Redesigning an antibody against the phosphocarrier protein HPr

The starting design is an antibody Fv, a pair of heavy-chain and light-chain variable domains: VH: EVQLVESGGGLVQPGGSLRLSCAASGFLSSHSIINWVRQAPGKGLEWVSWIYVGADFIYYADSVKGRFTISRDNAKNSLSLQMNSLRDEDTAVYYCARGNTRKPNSGFDVWGQGTTVTVSS VL: DIQMTQSPSSVSASVGDRVTITCRASQGISSSLAWYQQKPGKAPKFLIYAGSKLASGVPSRFSGSGSGTDFTLTISSLQPEDFATYYCLQLYGDLLTFGGGTKVEIK

It sits across helices and loops of its target, HPr: MSEAKFVVSHPAGLHARPASVFVKTCNTFPCDIKVKNVTTNSATVNAKSVLAVLTLGVDSGHEILVTANGDREGEVLTAIKDLIDTNFGESA

The predicted pose of the binder on its target:
């Protein structure tokens, strides 16, 4: 089990397209991936479900906790860091 | 406070089509999640579809995929469920219901009163 | 598809009884489960979310527990207004599934 916290700086937080890109990325890995909104102290949800991620209420500047458990779990955290650092594939 | 009202139910023959509407009062956010849920007479609840209003995330139950289509009408603050190739098993009360984008793992917190669809020859 | 097995299908009980209803998921769903109450001729009413959290305005005699595959709804002291059908809903994936329902009837 590997986990890390990330600040989501995209202006839309994890709503709309950023949520789609986040979930799509998580679905490329075989391991169990969960996510929590640390800023709001939310419940932990399935990071591979777009419905679940959309219900987290992650606004710009919120901190999330991503937990990966299983095969390739370390690569998940690297991929999520890359998404955030590249503004979910958009120009900063 | 948000209220939901379904409309467009009626009697239709097998193979026919019907368009249901879900109108929202106080439609406040492009981040709303709207579900269609149906209940056949004397049976339990069956999830049909959901849409995230702010983007085109749309999911359908296997039983209706390819026959039912959700669309939105932003000018009328409403959603439509186009139902084609209707079958006897589609007979049900159809509800629309809102998901809460601020309560993770939440269910549907606002429900309409339902509209009845009867598929009969 | 995640299947939800709800039991019992019905239960006969008296006012004041403790009533327990269960749902079992065909795979782990963490805490992605909600409970609904439905009275005849009416839309379902939201009771419990995230497996255990009470919705606004729901009396404290209702409680939810469980995580993973096995979930329980408990009514600690049944009241006359609690005679209804109860449904669980899983929302772990993007395809949602209701349990088959449990009818709570007057004994």

Numbering is sequential along each chain. Heavy-chain Ile33, Trp50, Tyr52 and Phe57, with light-chain Leu96, cover a hydrophobic patch around HPr Val50, Leu51 and Leu54. Beside them, light-chain Asp94 hydrogen-bonds to HPr Ser49 and the backbone of Val50 and Leu51.

All structures and binding changes here are computed, not measured in the lab. Each variant is made from the template, the best design so far.

1. What happens to HPr binding with heavy-chain Trp50→Ile + Thr101→Leu? Predicted binding deteriorates sharply, so the template stays. Trp50 in CDR-H2 had covered HPr Val50 and Leu51, while Thr101 in CDR-H3 shared a backbone hydrogen bond with HPr Gly57. The variant cannot be placed reliably, so a hole left by the missing ring is only a guess.

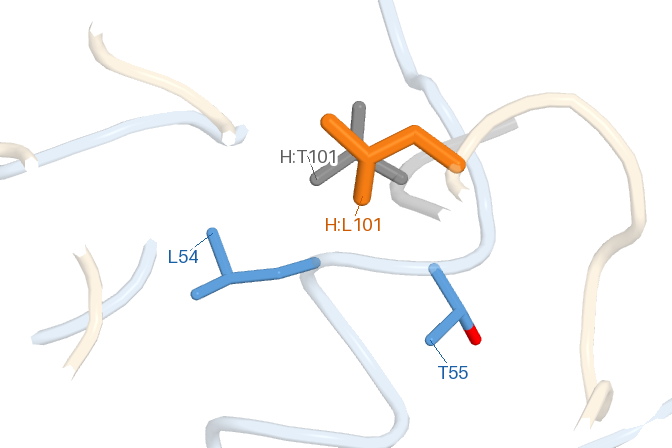
Heavy-chain Thr101→Leu is shown with the old side chain gray, the new one orange, and HPr Leu54 and Thr55 blue. These views use one predicted model apiece and draw its polar contacts as dashes; the text counts only contacts that most of the models share.

2. Does heavy-chain Thr101→Leu + light-chain Asp94→Thr make a weaker binder? Yes, it is predicted weaker, and both swaps are dropped. Leu101 meets HPr Leu54 and Thr55, but its loop loses its hydrogen bonds to HPr Gly57. Thr94 in CDR-L3 only grazes the helix start where aspartate had hydrogen-bonded. Either loss could matter.

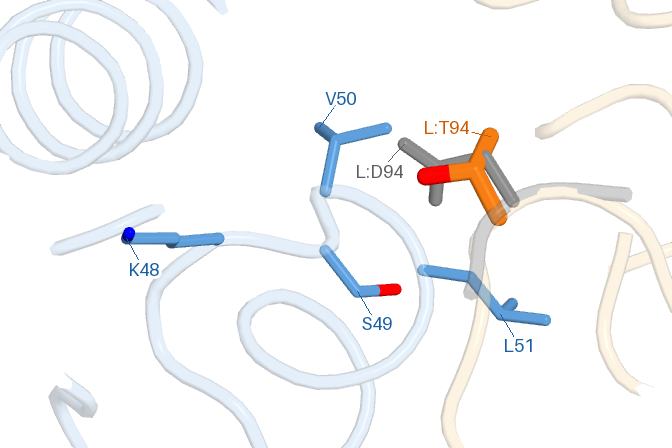
Light-chain Asp94→Thr is shown with HPr Lys48, Ser49, Val50 and Leu51.

3. How does heavy-chain Phe57→Ile + light-chain Ser30→Glu affect recognition of HPr? Modelled recognition improves, and this becomes the template. Phe57 had spanned HPr Ala16, Ser20, Val50 and Leu54; isoleucine keeps only Val50, while heavy-chain Trp50 picks up Leu54. In CDR-L1, Glu30 forms a salt bridge with HPr Lys34, which serine hardly reached, though it also nears the like-charged HPr Asp32. Neither swap can be credited alone.

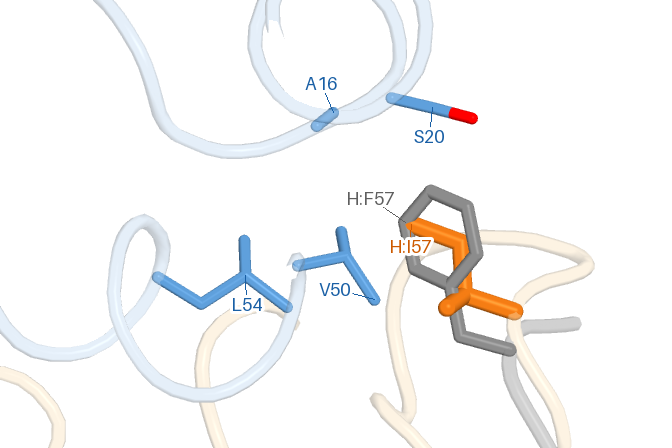
Heavy-chain Phe57→Ile is shown with HPr Ala16, Ser20, Val50 and Leu54.

4. Does heavy-chain Pro104→Arg + light-chain Asp94→Leu loosen the hold on HPr? Yes, the predicted hold is greatly reduced, and neither is kept. Pro104 had rested against HPr Val45, Thr55 and Leu56. No trustworthy arrangement emerges to explain the result, although leucine's side chain cannot supply Asp94's hydrogen bonds.

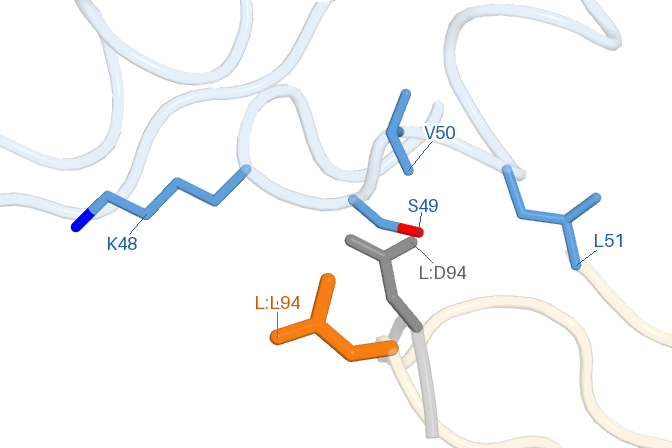
Light-chain Asp94→Leu is shown with HPr Lys48, Ser49, Val50 and Leu51.

5. What happens to binding with heavy-chain His31→Phe + Pro104→Ile? Predicted binding stays about level, leaving the template unchanged. Phe31 lies against HPr His15 as histidine did. Ile104 gives up proline's packing, only brushing HPr Thr40 and Thr55, and the bonds to HPr Gly57 vanish. New contacts, including heavy-chain Thr101 against HPr Leu54, may compensate.

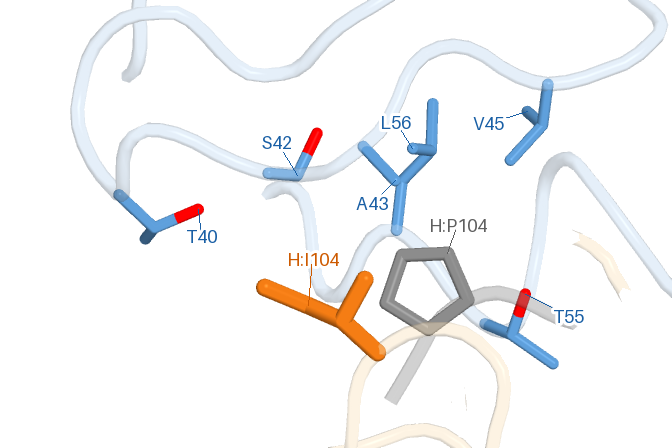
Heavy-chain Pro104→Ile is shown with HPr residues including Thr40, Val45, Thr55 and Leu56.

6. Does heavy-chain Tyr52→Trp + Asn100→Thr make a weaker binder? Yes, it is predicted much weaker and is discarded. Tyr52 had fitted against HPr Ala16 and Leu54, while Asn100 skimmed HPr Thr55. Tryptophan may be too bulky here, but without a dependable complex the cause stays open.

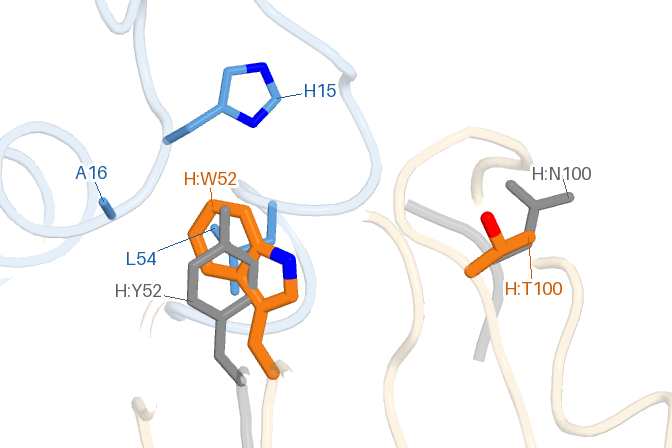
Heavy-chain Tyr52→Trp + Asn100→Thr is shown with HPr His15, Ala16 and Leu54.

7. What does heavy-chain Gly99→Ile + Lys103→Leu do to recognition? Computed recognition improves, and both swaps join the template. Gly99 had no lasting contact, whereas Ile99 reaches HPr Leu51, plausibly burying more of the hydrophobic patch. Leu103, like lysine, only grazes HPr Thr55, though it may still contribute. Heavy-chain Ile33 takes over from Trp50 against HPr Leu54.

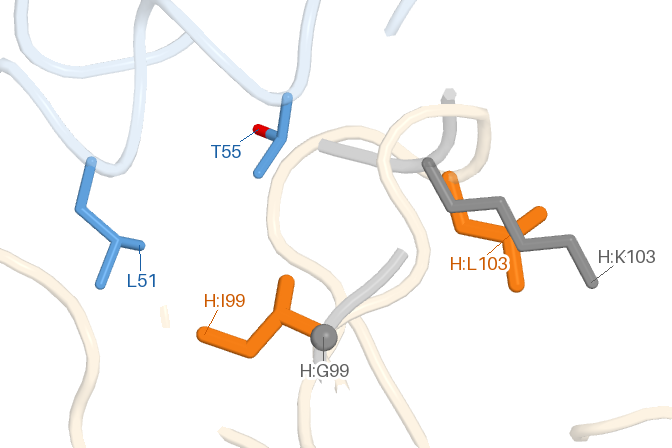
Heavy-chain Gly99→Ile + Lys103→Leu is shown with HPr Leu51 and Thr55.

8. Does heavy-chain Ala55→Val + light-chain Lys53→Ile reduce the hold? No, the predicted hold is essentially unaffected, and the template stays. Valine meets HPr Ala16 just as alanine did, so its extra bulk finds no new partner. Light-chain position 53 makes no lasting contact either way.

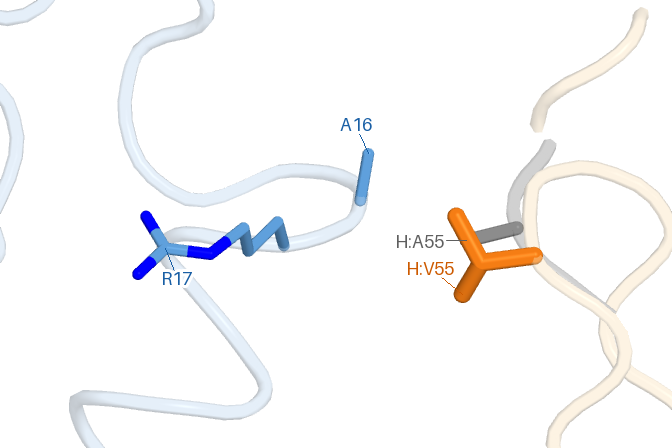
Heavy-chain Ala55→Val is shown with HPr Ala16 and Arg17.

9. What happens to binding with light-chain Gly93→Asp? Predicted binding improves, giving a new template. Both residues scarcely reach HPr Ser49. Elsewhere, light-chain Glu30 gains HPr Thr44 and heavy-chain Ala55 leaves HPr Ala16. These contacts explain little; replacing a flexible glycine may steady CDR-L3.

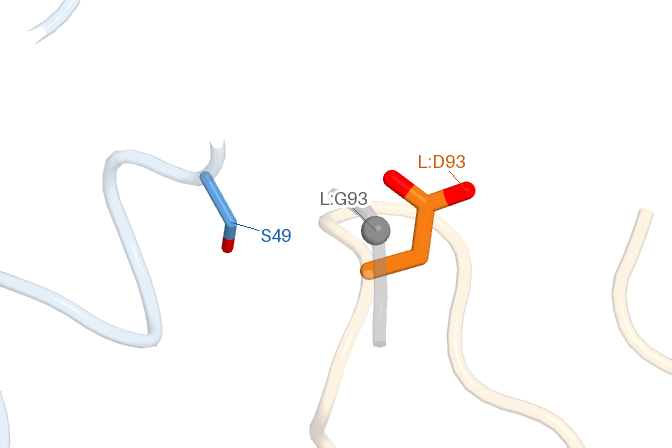
Light-chain Gly93→Asp is shown with HPr Ser49.

10. Does heavy-chain Phe108→Met + light-chain Asp93→Thr make a weaker binder? No, it is predicted stronger, and both swaps carry forward. Position 108 has no steady contact before or after, and Thr93 adds only a faint touch on HPr Asn46 to that on Ser49. Heavy-chain Ile33, Tyr59 and Ile99 actually lose some hydrophobic packing, so the contacts leave this gain unexplained.

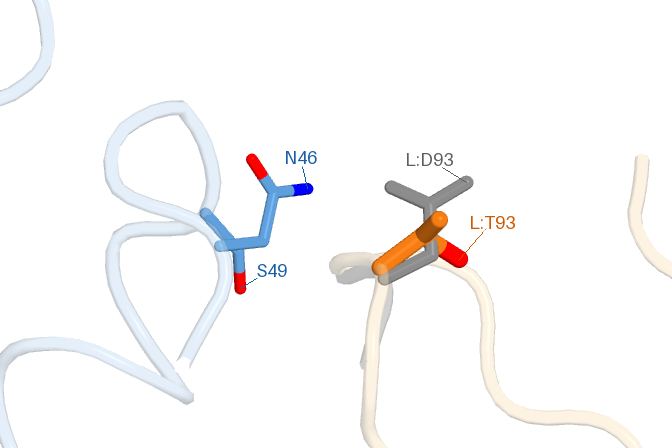
Light-chain Asp93→Thr is shown with HPr Asn46 and Ser49.

11. How does light-chain Thr93→Asn + Leu95→Pro affect recognition? Modelled recognition looks essentially the same, so neither is adopted. Asn93 hydrogen-bonds to HPr Asn46, position 95 stays out of contact, and some heavy-chain packing returns. However, neighbouring Asp94 loses its bonds to HPr Ser49 and Val50, perhaps cancelling the gains.

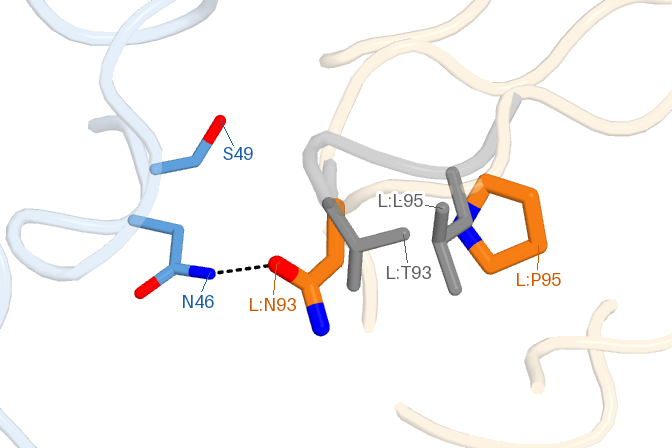
Light-chain Thr93→Asn + Leu95→Pro is shown with HPr Asn46 and Ser49.

12. Does light-chain Tyr92→Glu + Leu96→Asn loosen the hold? Yes, the predicted hold falls steeply, and the template stands. Glu92 keeps tyrosine's backbone bond to HPr Asn46 and adds a salt bridge to HPr Lys34. Polar Asn96, though, hardly reaches HPr Leu51, which leucine had covered. Losing that cover, the tyrosine ring or both seems to outweigh the new charge pair.

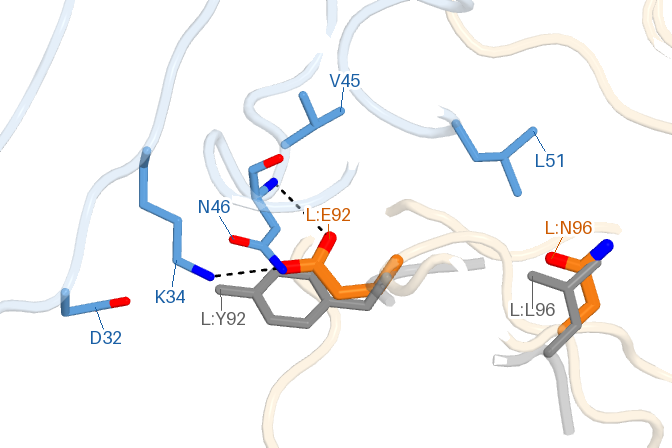
Light-chain Tyr92→Glu + Leu96→Asn is shown with HPr Asp32, Lys34, Val45, Asn46 and Leu51.

13. What happens to binding with light-chain Glu30→Asp + Ser31→Phe? Predicted binding deteriorates, and both are dropped. The shorter Asp30 keeps the salt bridge to HPr Lys34 but loses HPr Thr44. Phe31 finds no steady partner where serine had brushed HPr Ala43 and Thr44, and heavy-chain Asn105 loses its bond to HPr Ala43. Poorer contact with this loop may be the cost.

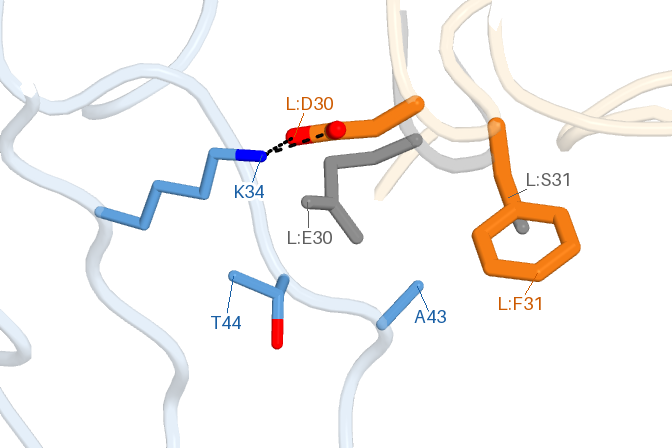
Light-chain Glu30→Asp + Ser31→Phe is shown with HPr Lys34, Ala43 and Thr44.

14. Does heavy-chain Leu103→Tyr + light-chain Glu30→Leu make a weaker binder? No, computed binding is about unchanged, and the template is retained. Position 103 still just skims HPr Thr55. Leu30 forfeits the salt bridge but keeps contact with HPr Lys34 and Thr44 and adds Val45, suggesting that packing can stand in for charge here.

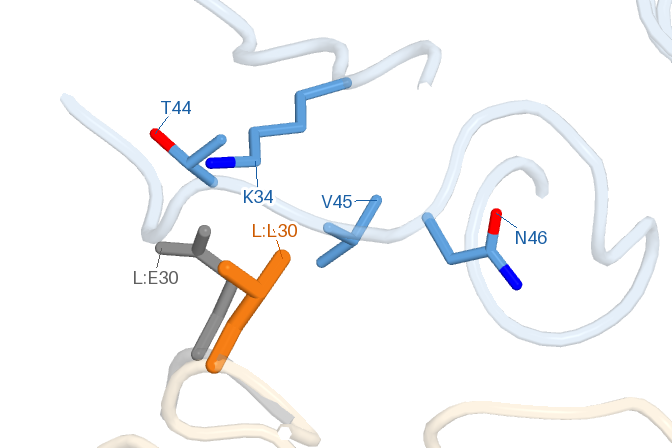
Light-chain Glu30→Leu is shown with HPr Lys34, Thr44, Val45 and Asn46.

15. What does heavy-chain Tyr52→Trp + light-chain Ser32→Asp do to recognition? Predicted recognition suffers badly, and neither is kept. Trp52 retains HPr Ala16 and Leu54 and adds His15, but lacks tyrosine's hydrogen bond to the Ala16 backbone. Light-chain Asp32, like serine, touches HPr only lightly, while light-chain Tyr92 loses its bond to HPr Asn46. The larger ring or an unpartnered charge could be responsible.

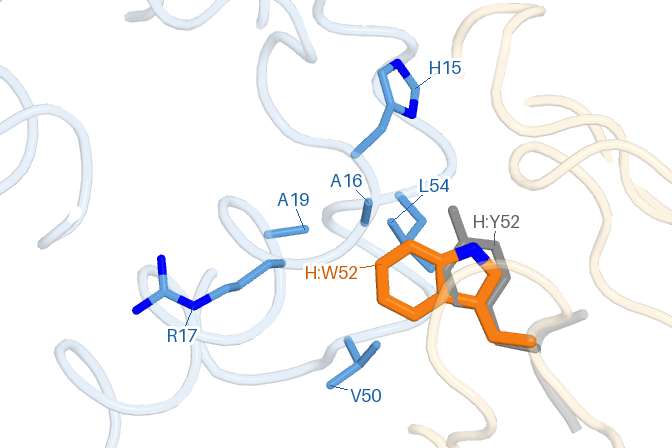
Heavy-chain Tyr52→Trp is shown with HPr residues including His15, Ala16 and Leu54.

The best design overall is variant 10, predicted to bind far better than the start. It carries heavy-chain Phe57→Ile + Gly99→Ile + Lys103→Leu + Phe108→Met and light-chain Ser30→Glu + Gly93→Thr, and its interface is modelled with confidence.

Its sequence is: VH: EVQLVESGGGLVQPGGSLRLSCAASGFLSSHSIINWVRQAPGKGLEWVSWIYVGADIIYYADSVKGRFTISRDNAKNSLSLQMNSLRDEDTAVYYCARINTRLPNSGMDVWGQGTTVTVSS VL: DIQMTQSPSSVSASVGDRVTITCRASQGIESSLAWYQQKPGKAPKFLIYAGSKLASGVPSRFSGSGSGTDFTLTISSLQPEDFATYYCLQLYTDLLTFGGGTKVEIK

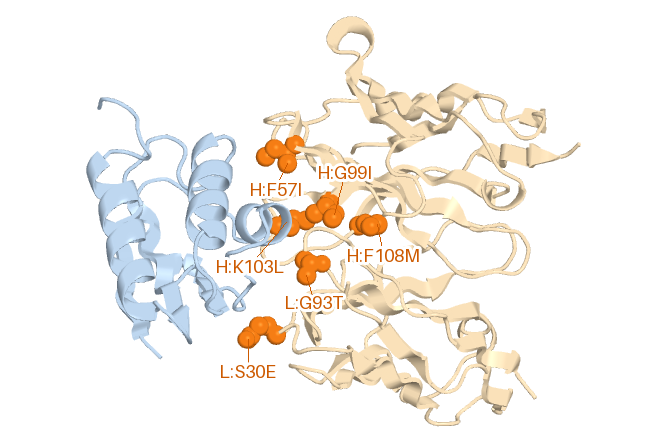
The final complex shows HPr in pale blue and the antibody in pale orange, with changed side chains as orange spheres.

What does HPr want from a binder? The predictions favor aromatic and aliphatic cover over its Val50, Leu51 and Leu54, supplied by heavy-chain Ile33, Trp50, Tyr52 and Ile57 and light-chain Leu91 and Leu96. Around that core they favor hydrogen bonds: light-chain Asp94 at the helix start beside HPr Ser49, the light-chain Tyr92 backbone with HPr Asn46, and heavy-chain Asn105 with HPr Ala43 and Thr55. Light-chain position 30 appears to need enough reach for both HPr Lys34 and Thr44, as glutamate and leucine have, and a small polar residue seems preferable to glycine at light-chain 93.

The predictions discourage shrinking heavy-chain Trp50, enlarging Tyr52 or putting leucine at 101, and likewise replacing light-chain Asp94 or making Leu96 polar. Each warning comes from paired swaps, so individual blame is uncertain. Overall, they favor preserving the hydrophobic core and its bordering hydrogen bonds over adding salt bridges at their expense.